A tyrosine on a beta strand, with a tryptophan and several glutamates nearby, is the landmark of this site. The target is a polyketide cyclase / dehydrase and lipid transport protein from Opitutaceae, possibly just one domain of it, and the binder is a nanobody.

Target: MQTRLLTLTLAAPRATAFNFLADIENLPAWTGGLCEWVELHREGWWAYTALGELAVETKVDDIAGVIDLSLRHVSGWSLVIPLRVRSDGEGGALVHAACRQTAGLTDEHYERLFEALLTGLRELPAQLHPELAVA

Starting nanobody: QVQLVESGGGLVQAGGSLRLSCGASGTSFKLFEMGWYRQASGKQRELVASITSGGFANYADSVKGRFTISRDNAKNTVYLQMNSLKPEDTAVYYCKAIFLAGRRRSEYWGQGTQVTVSS

The structures and all effects on binding described here were computed, not measured. Numbering is sequential along each chain, not an antibody scheme. Every change was made in the nanobody and compared with the baseline, the best design up to that point.

## Mutant 1

R105P sharply reduced predicted binding. In CDR3, R105 had packed against target Y48 and formed a salt bridge with target E53. Proline has neither the reach nor the charge for that bridge, and no reliable complex emerged.

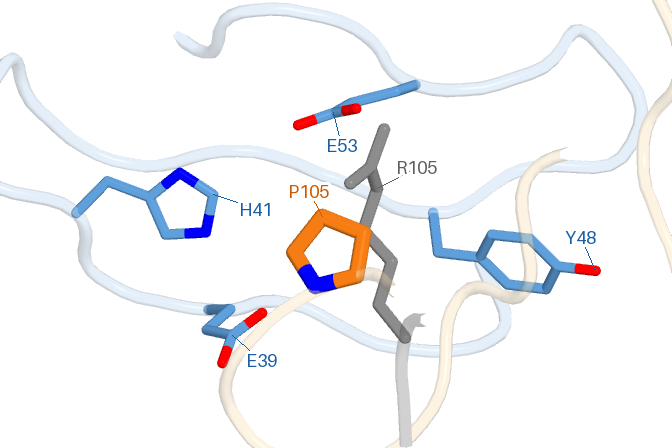
R105P near target Y48 and E53, with the old side chain gray, the new one orange and target residues blue. In every panel, a dashed line is a polar contact in that particular model; the text counts only contacts that most of the models share.

## Mutant 2

With L100V and R103G, computed binding went down. These CDR3 residues had rested on target Y48 and W37, respectively. Shortening both probably left the rings less covered, though the mutant's placement was uncertain.

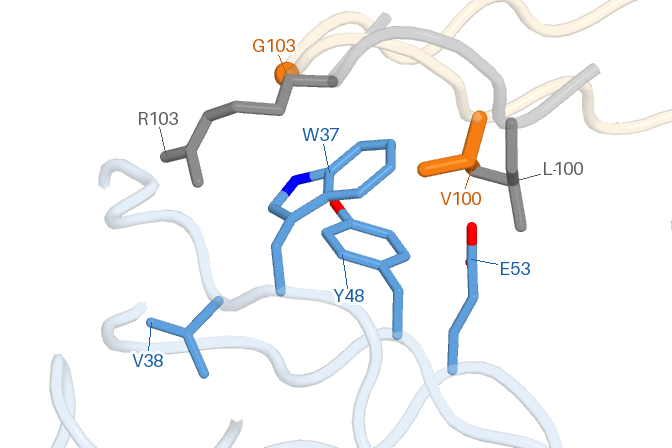
L100V and R103G near target W37 and Y48.

## Mutant 3

R103L with R105N greatly reduced predicted binding. The arginines had covered target W37, Y48 and E53, and neither replacement can pair with a glutamate's charge. The model found no dependable fit.

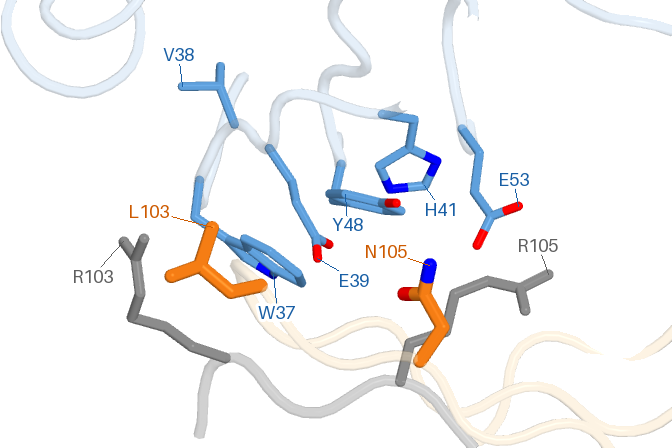
R103L and R105N laid onto the baseline's pose, beside target W37, Y48 and E53.

## Mutant 4

F29L plus N58S sent computed binding far down. F29 in CDR1 had no lasting target contact, whereas N58 in CDR2 hydrogen-bonded to target H73, W77 and the L51 backbone. Without a credible pose, neither change could be singled out.

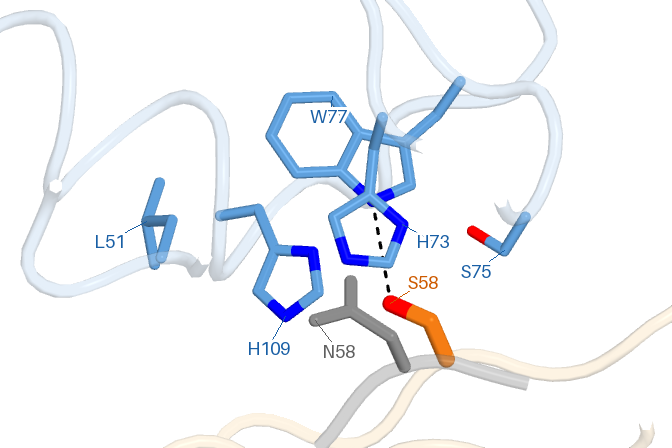
N58S near target L51, H73 and W77.

## Mutant 5

For Y59S with R105Y, predicted binding was much reduced. Y59 in CDR2 had only grazed target S75, so losing the salt bridge to target E53 seems the likelier cause, but the new contacts were unresolved.

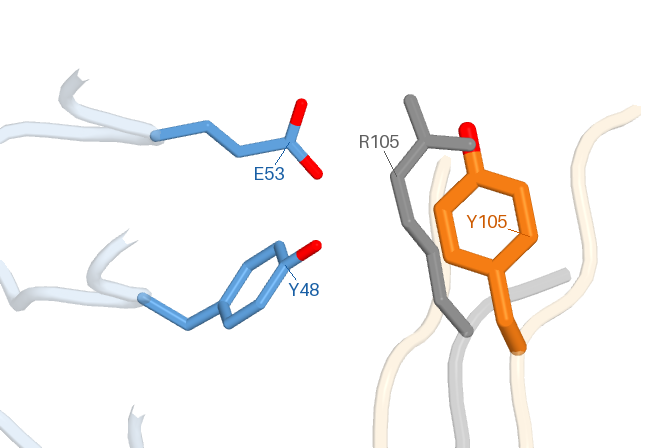
R105Y laid onto the baseline's pose, beside target Y48 and E53.

## Mutant 6

F56Y and R103N lowered computed binding steeply. F56 in CDR2 had sat against target L51 and H109, and R103 against target W37. An added hydroxyl or a shorter side chain could have disturbed either patch, and the docking was unreliable.

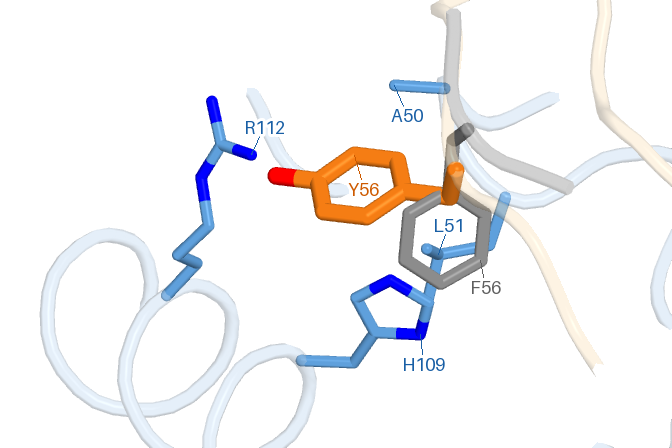
F56Y near target L51 and H109.

## Mutant 7

G55D with N58S improved predicted binding. S58 kept only the hydrogen bond to target W77, and D55, also in CDR2, made no steady contact. Meanwhile, F32 in CDR1 gained packing on target Y48, G52 and E53, suggesting that the nanobody had settled differently. Neither change was tested alone, and both entered the baseline.

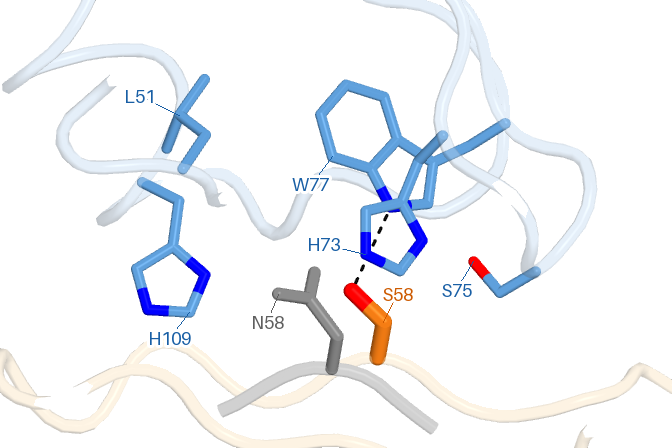
N58S beside target L51, H73 and W77.

## Mutant 8

R104G and R105P brought a large drop in computed binding. R104 had no stable target contact, but R105 still held target Y48 and E53. Adjacent glycine and proline may also have reshaped CDR3, although no trustworthy structure resulted.

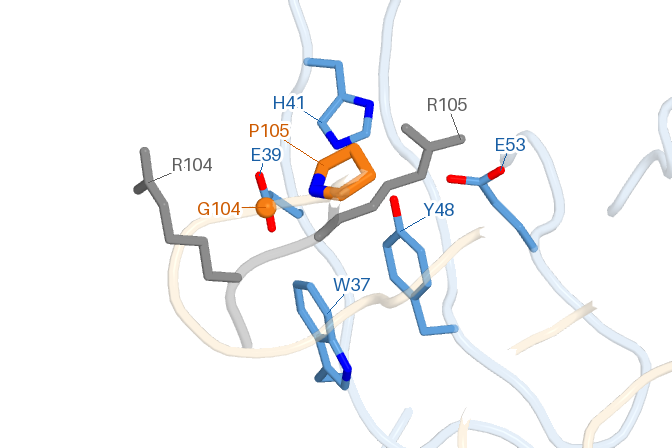
R104G and R105P laid onto the baseline's pose, near target W37, Y48 and E53.

## Mutant 9

Predicted binding under F56Y with R105W was strongly reduced. F56 by now nestled among target L51, W77, L105 and H109, a largely nonpolar setting for a hydroxyl. Tryptophan also could not replace the salt bridge to target E53. The pose was too doubtful to apportion blame.

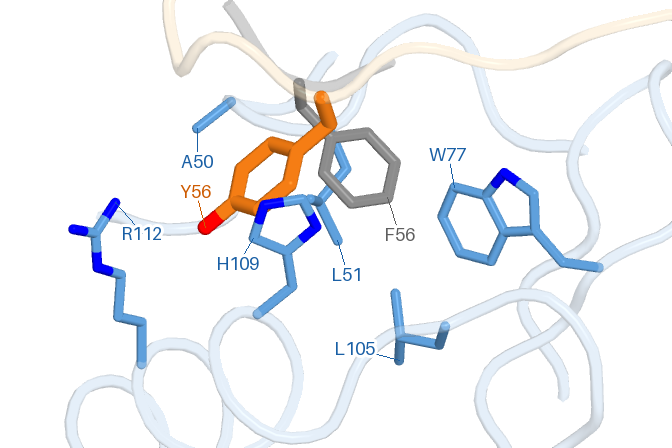
F56Y among target L51, W77, L105 and H109.

## Mutant 10

F32I with E33R drove computed binding far down. Next to F32 and its packing on target Y48, E33 had hydrogen-bonded to target H73 and the E53 backbone. Arginine, which donates hydrogen bonds rather than accepting them, probably suited those partners poorly, but no convincing complex formed.

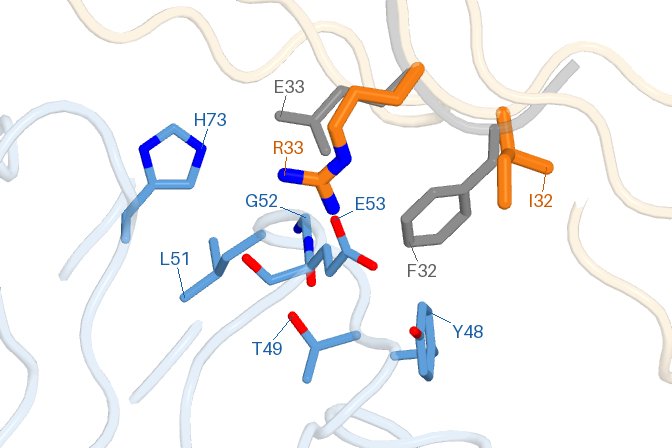
F32I and E33R laid onto the baseline's pose, near target Y48, E53 and H73.

## Mutant 11

R105P alone, on the updated baseline, greatly reduced predicted binding. Proline packed on target W37 and Y48, but the salt bridge to target E53 vanished, as did F32's contact with that glutamate. The new packing apparently did not cover the loss.

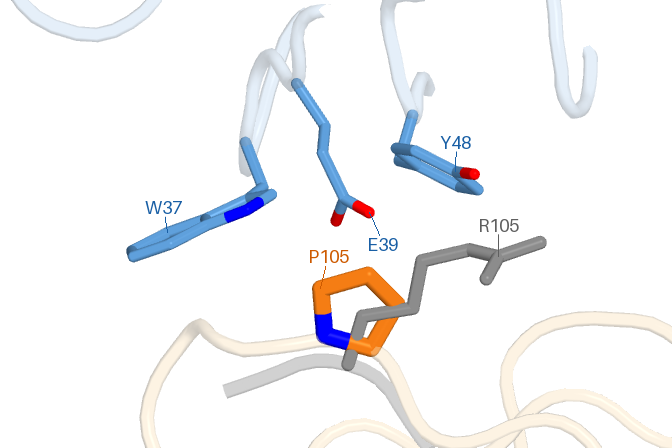
R105P near target W37 and Y48, with the old binder laid onto the new pose.

## Mutant 12

With F32I and R105P together, computed binding went up. I32 retained packing on target Y48 and G52, while P105 lay against target E39 and Y48. Nanobody K30, E33 and I98 gained packing on target E36, G52 and Y48, respectively.

Only F32I separated this from mutant 11, so isoleucine made the difference when proline was present. Perhaps its smaller side chain allowed a closer fit around the target tyrosine. Both changes were carried forward.

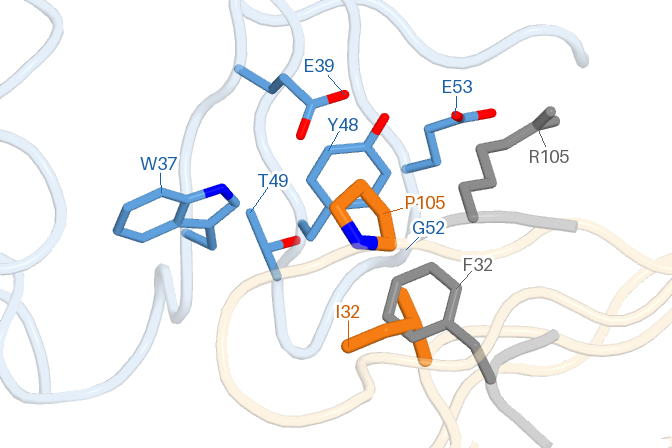
F32I and R105P around target E39, Y48 and G52.

## Mutant 13

K30R with I32P cut predicted binding sharply. In CDR1, K30 had formed a salt bridge with target E36, and I32 had covered target Y48 and G52. Arginine keeps the charge, making proline's backbone constraint the stronger suspect, though the binding mode was undetermined.

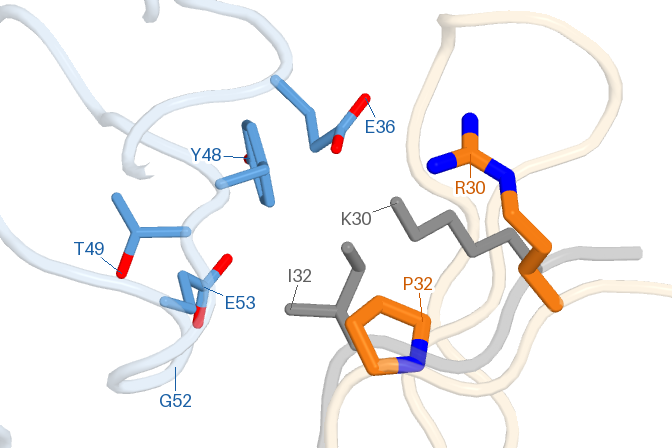
K30R and I32P laid onto the baseline's pose, near target E36, Y48 and G52.

## Mutant 14

R104G improved predicted binding. The arginine had no steady contact and glycine merely brushed target W37, so the effect looked indirect. P105 took up packing on that tryptophan as R103 lost its packing and backbone hydrogen bond there. Nanobody K96 gained a salt bridge to target E53, and the G54 backbone a hydrogen bond to target H109. Glycine plausibly let CDR3 rearrange in this background, and it joined the baseline.

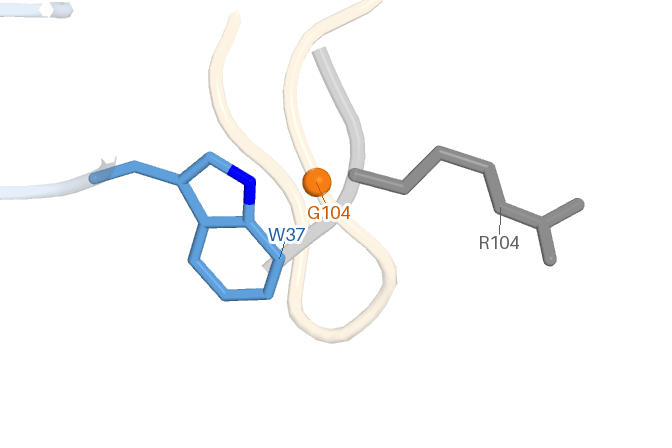
R104G beside target W37.

## Mutant 15

After I98R, computed binding went down steeply. This CDR3 isoleucine had packed on target Y48 and E53. Arginine added a salt bridge to the glutamate but left the tyrosine, and nanobody G54 lost its bond to target H109. With K96 already paired to that glutamate, nonpolar packing was probably worth more than another charge.

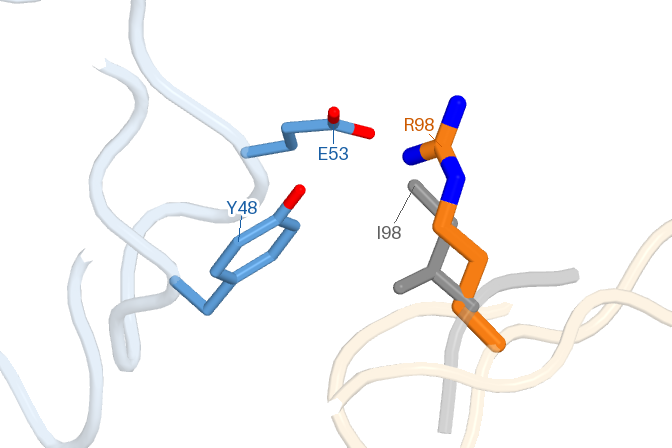
I98R beside target Y48 and E53.

## Mutant 16

G104K reduced predicted binding. Lysine made no lasting contact, and R103 returned to target W37 as P105 left it. Nanobody T52 gained packing on target G52, but the partial reversal of mutant 14 supported the idea that glycine helps by shaping the loop.

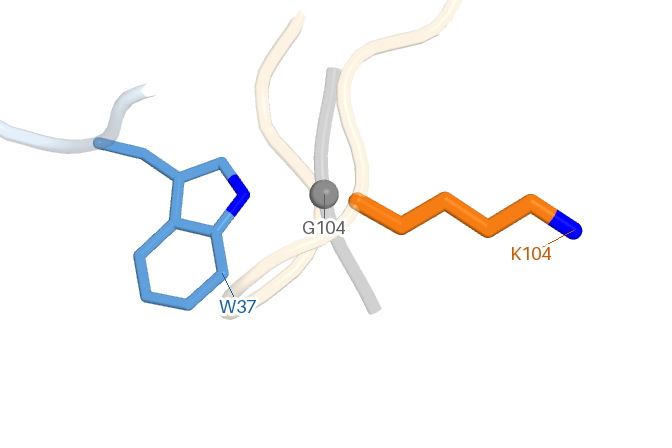
G104K near target W37.

## Mutant 17

G54P with P105L produced a large fall in computed binding. The G54 backbone in CDR2 had hydrogen-bonded to target H109 and R112, while P105 fitted against target W37, E39 and Y48. Adding one proline and removing another may have distorted both loops, and the complex could not be placed reliably.

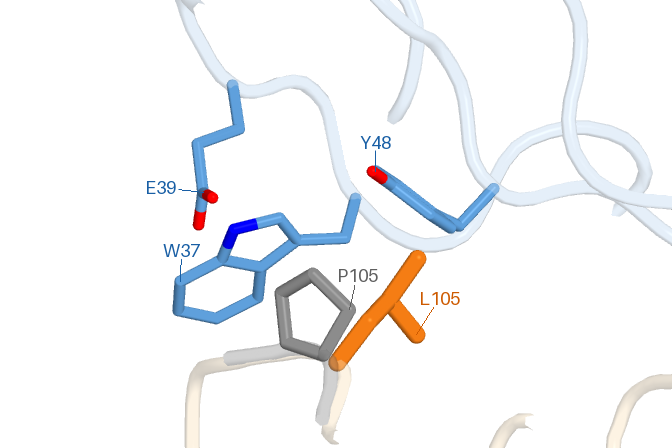
P105L laid onto the baseline's pose, near target W37, E39 and Y48.

## Mutant 18

G54A with P105R left predicted binding much reduced. A54 touched target A50 and kept the backbone bond to target R112, but lost the one to H109. R105 regained its salt bridge to target E53 while giving up W37 and E39. Nanobody E33, I98 and L100 also lost packing, so the restored charge pair apparently could not offset a looser fit.

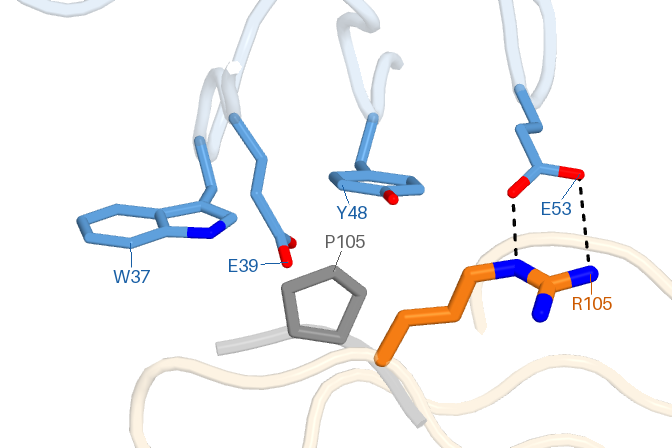
P105R among target W37, E39, Y48 and E53.

## The resulting design

Mutant 14 was the best overall, carrying F32I, G55D, N58S, R104G and R105P. Its modelled interface was confident, and its predicted binding was greatly improved over the start.

Final nanobody: QVQLVESGGGLVQAGGSLRLSCGASGTSFKLIEMGWYRQASGKQRELVASITSGDFASYADSVKGRFTISRDNAKNTVYLQMNSLKPEDTAVYYCKAIFLAGRGPSEYWGQGTQVTVSS

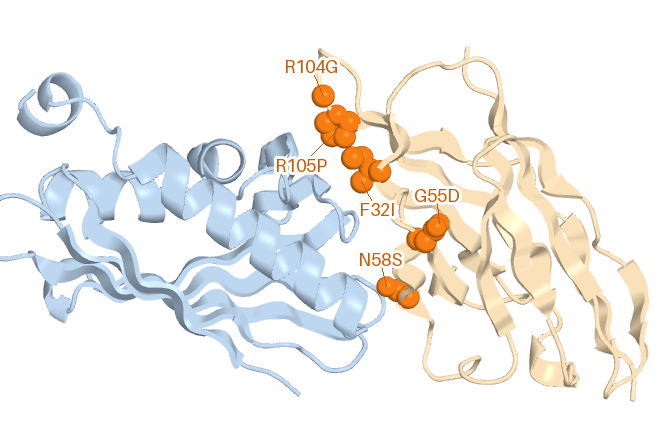
The whole final complex, target pale blue and nanobody pale orange, with side chains that differ from the start as orange spheres.

## What this target wants

The predictions favor compact nonpolar side chains around target Y48 and W37, supplied by nanobody I32, I98, L100 and P105, with a flexible glycine at 104. Lysines at nanobody 30 and 96 suit target E36 and E53, while nanobody E33 hydrogen-bonds to target H73 and the E53 backbone.

In CDR2, the favored arrangement has F56 among target L51, W77, L105 and H109, a small polar S58 bonding to target W77, and G54 offering its backbone to target H109 and R112. Framework L47 covers target V74 and S75.

The predictions argue against trading packing at nanobody 98 for extra charge, or placing long basic side chains at 104. Replacing nanobody E33, G54 or F56 also fared badly, though always alongside another change. Above all, positions 32 and 105 are best chosen together: with F32, every mutant lacking R105 lost predicted binding, and proline paid off only once I32 was present.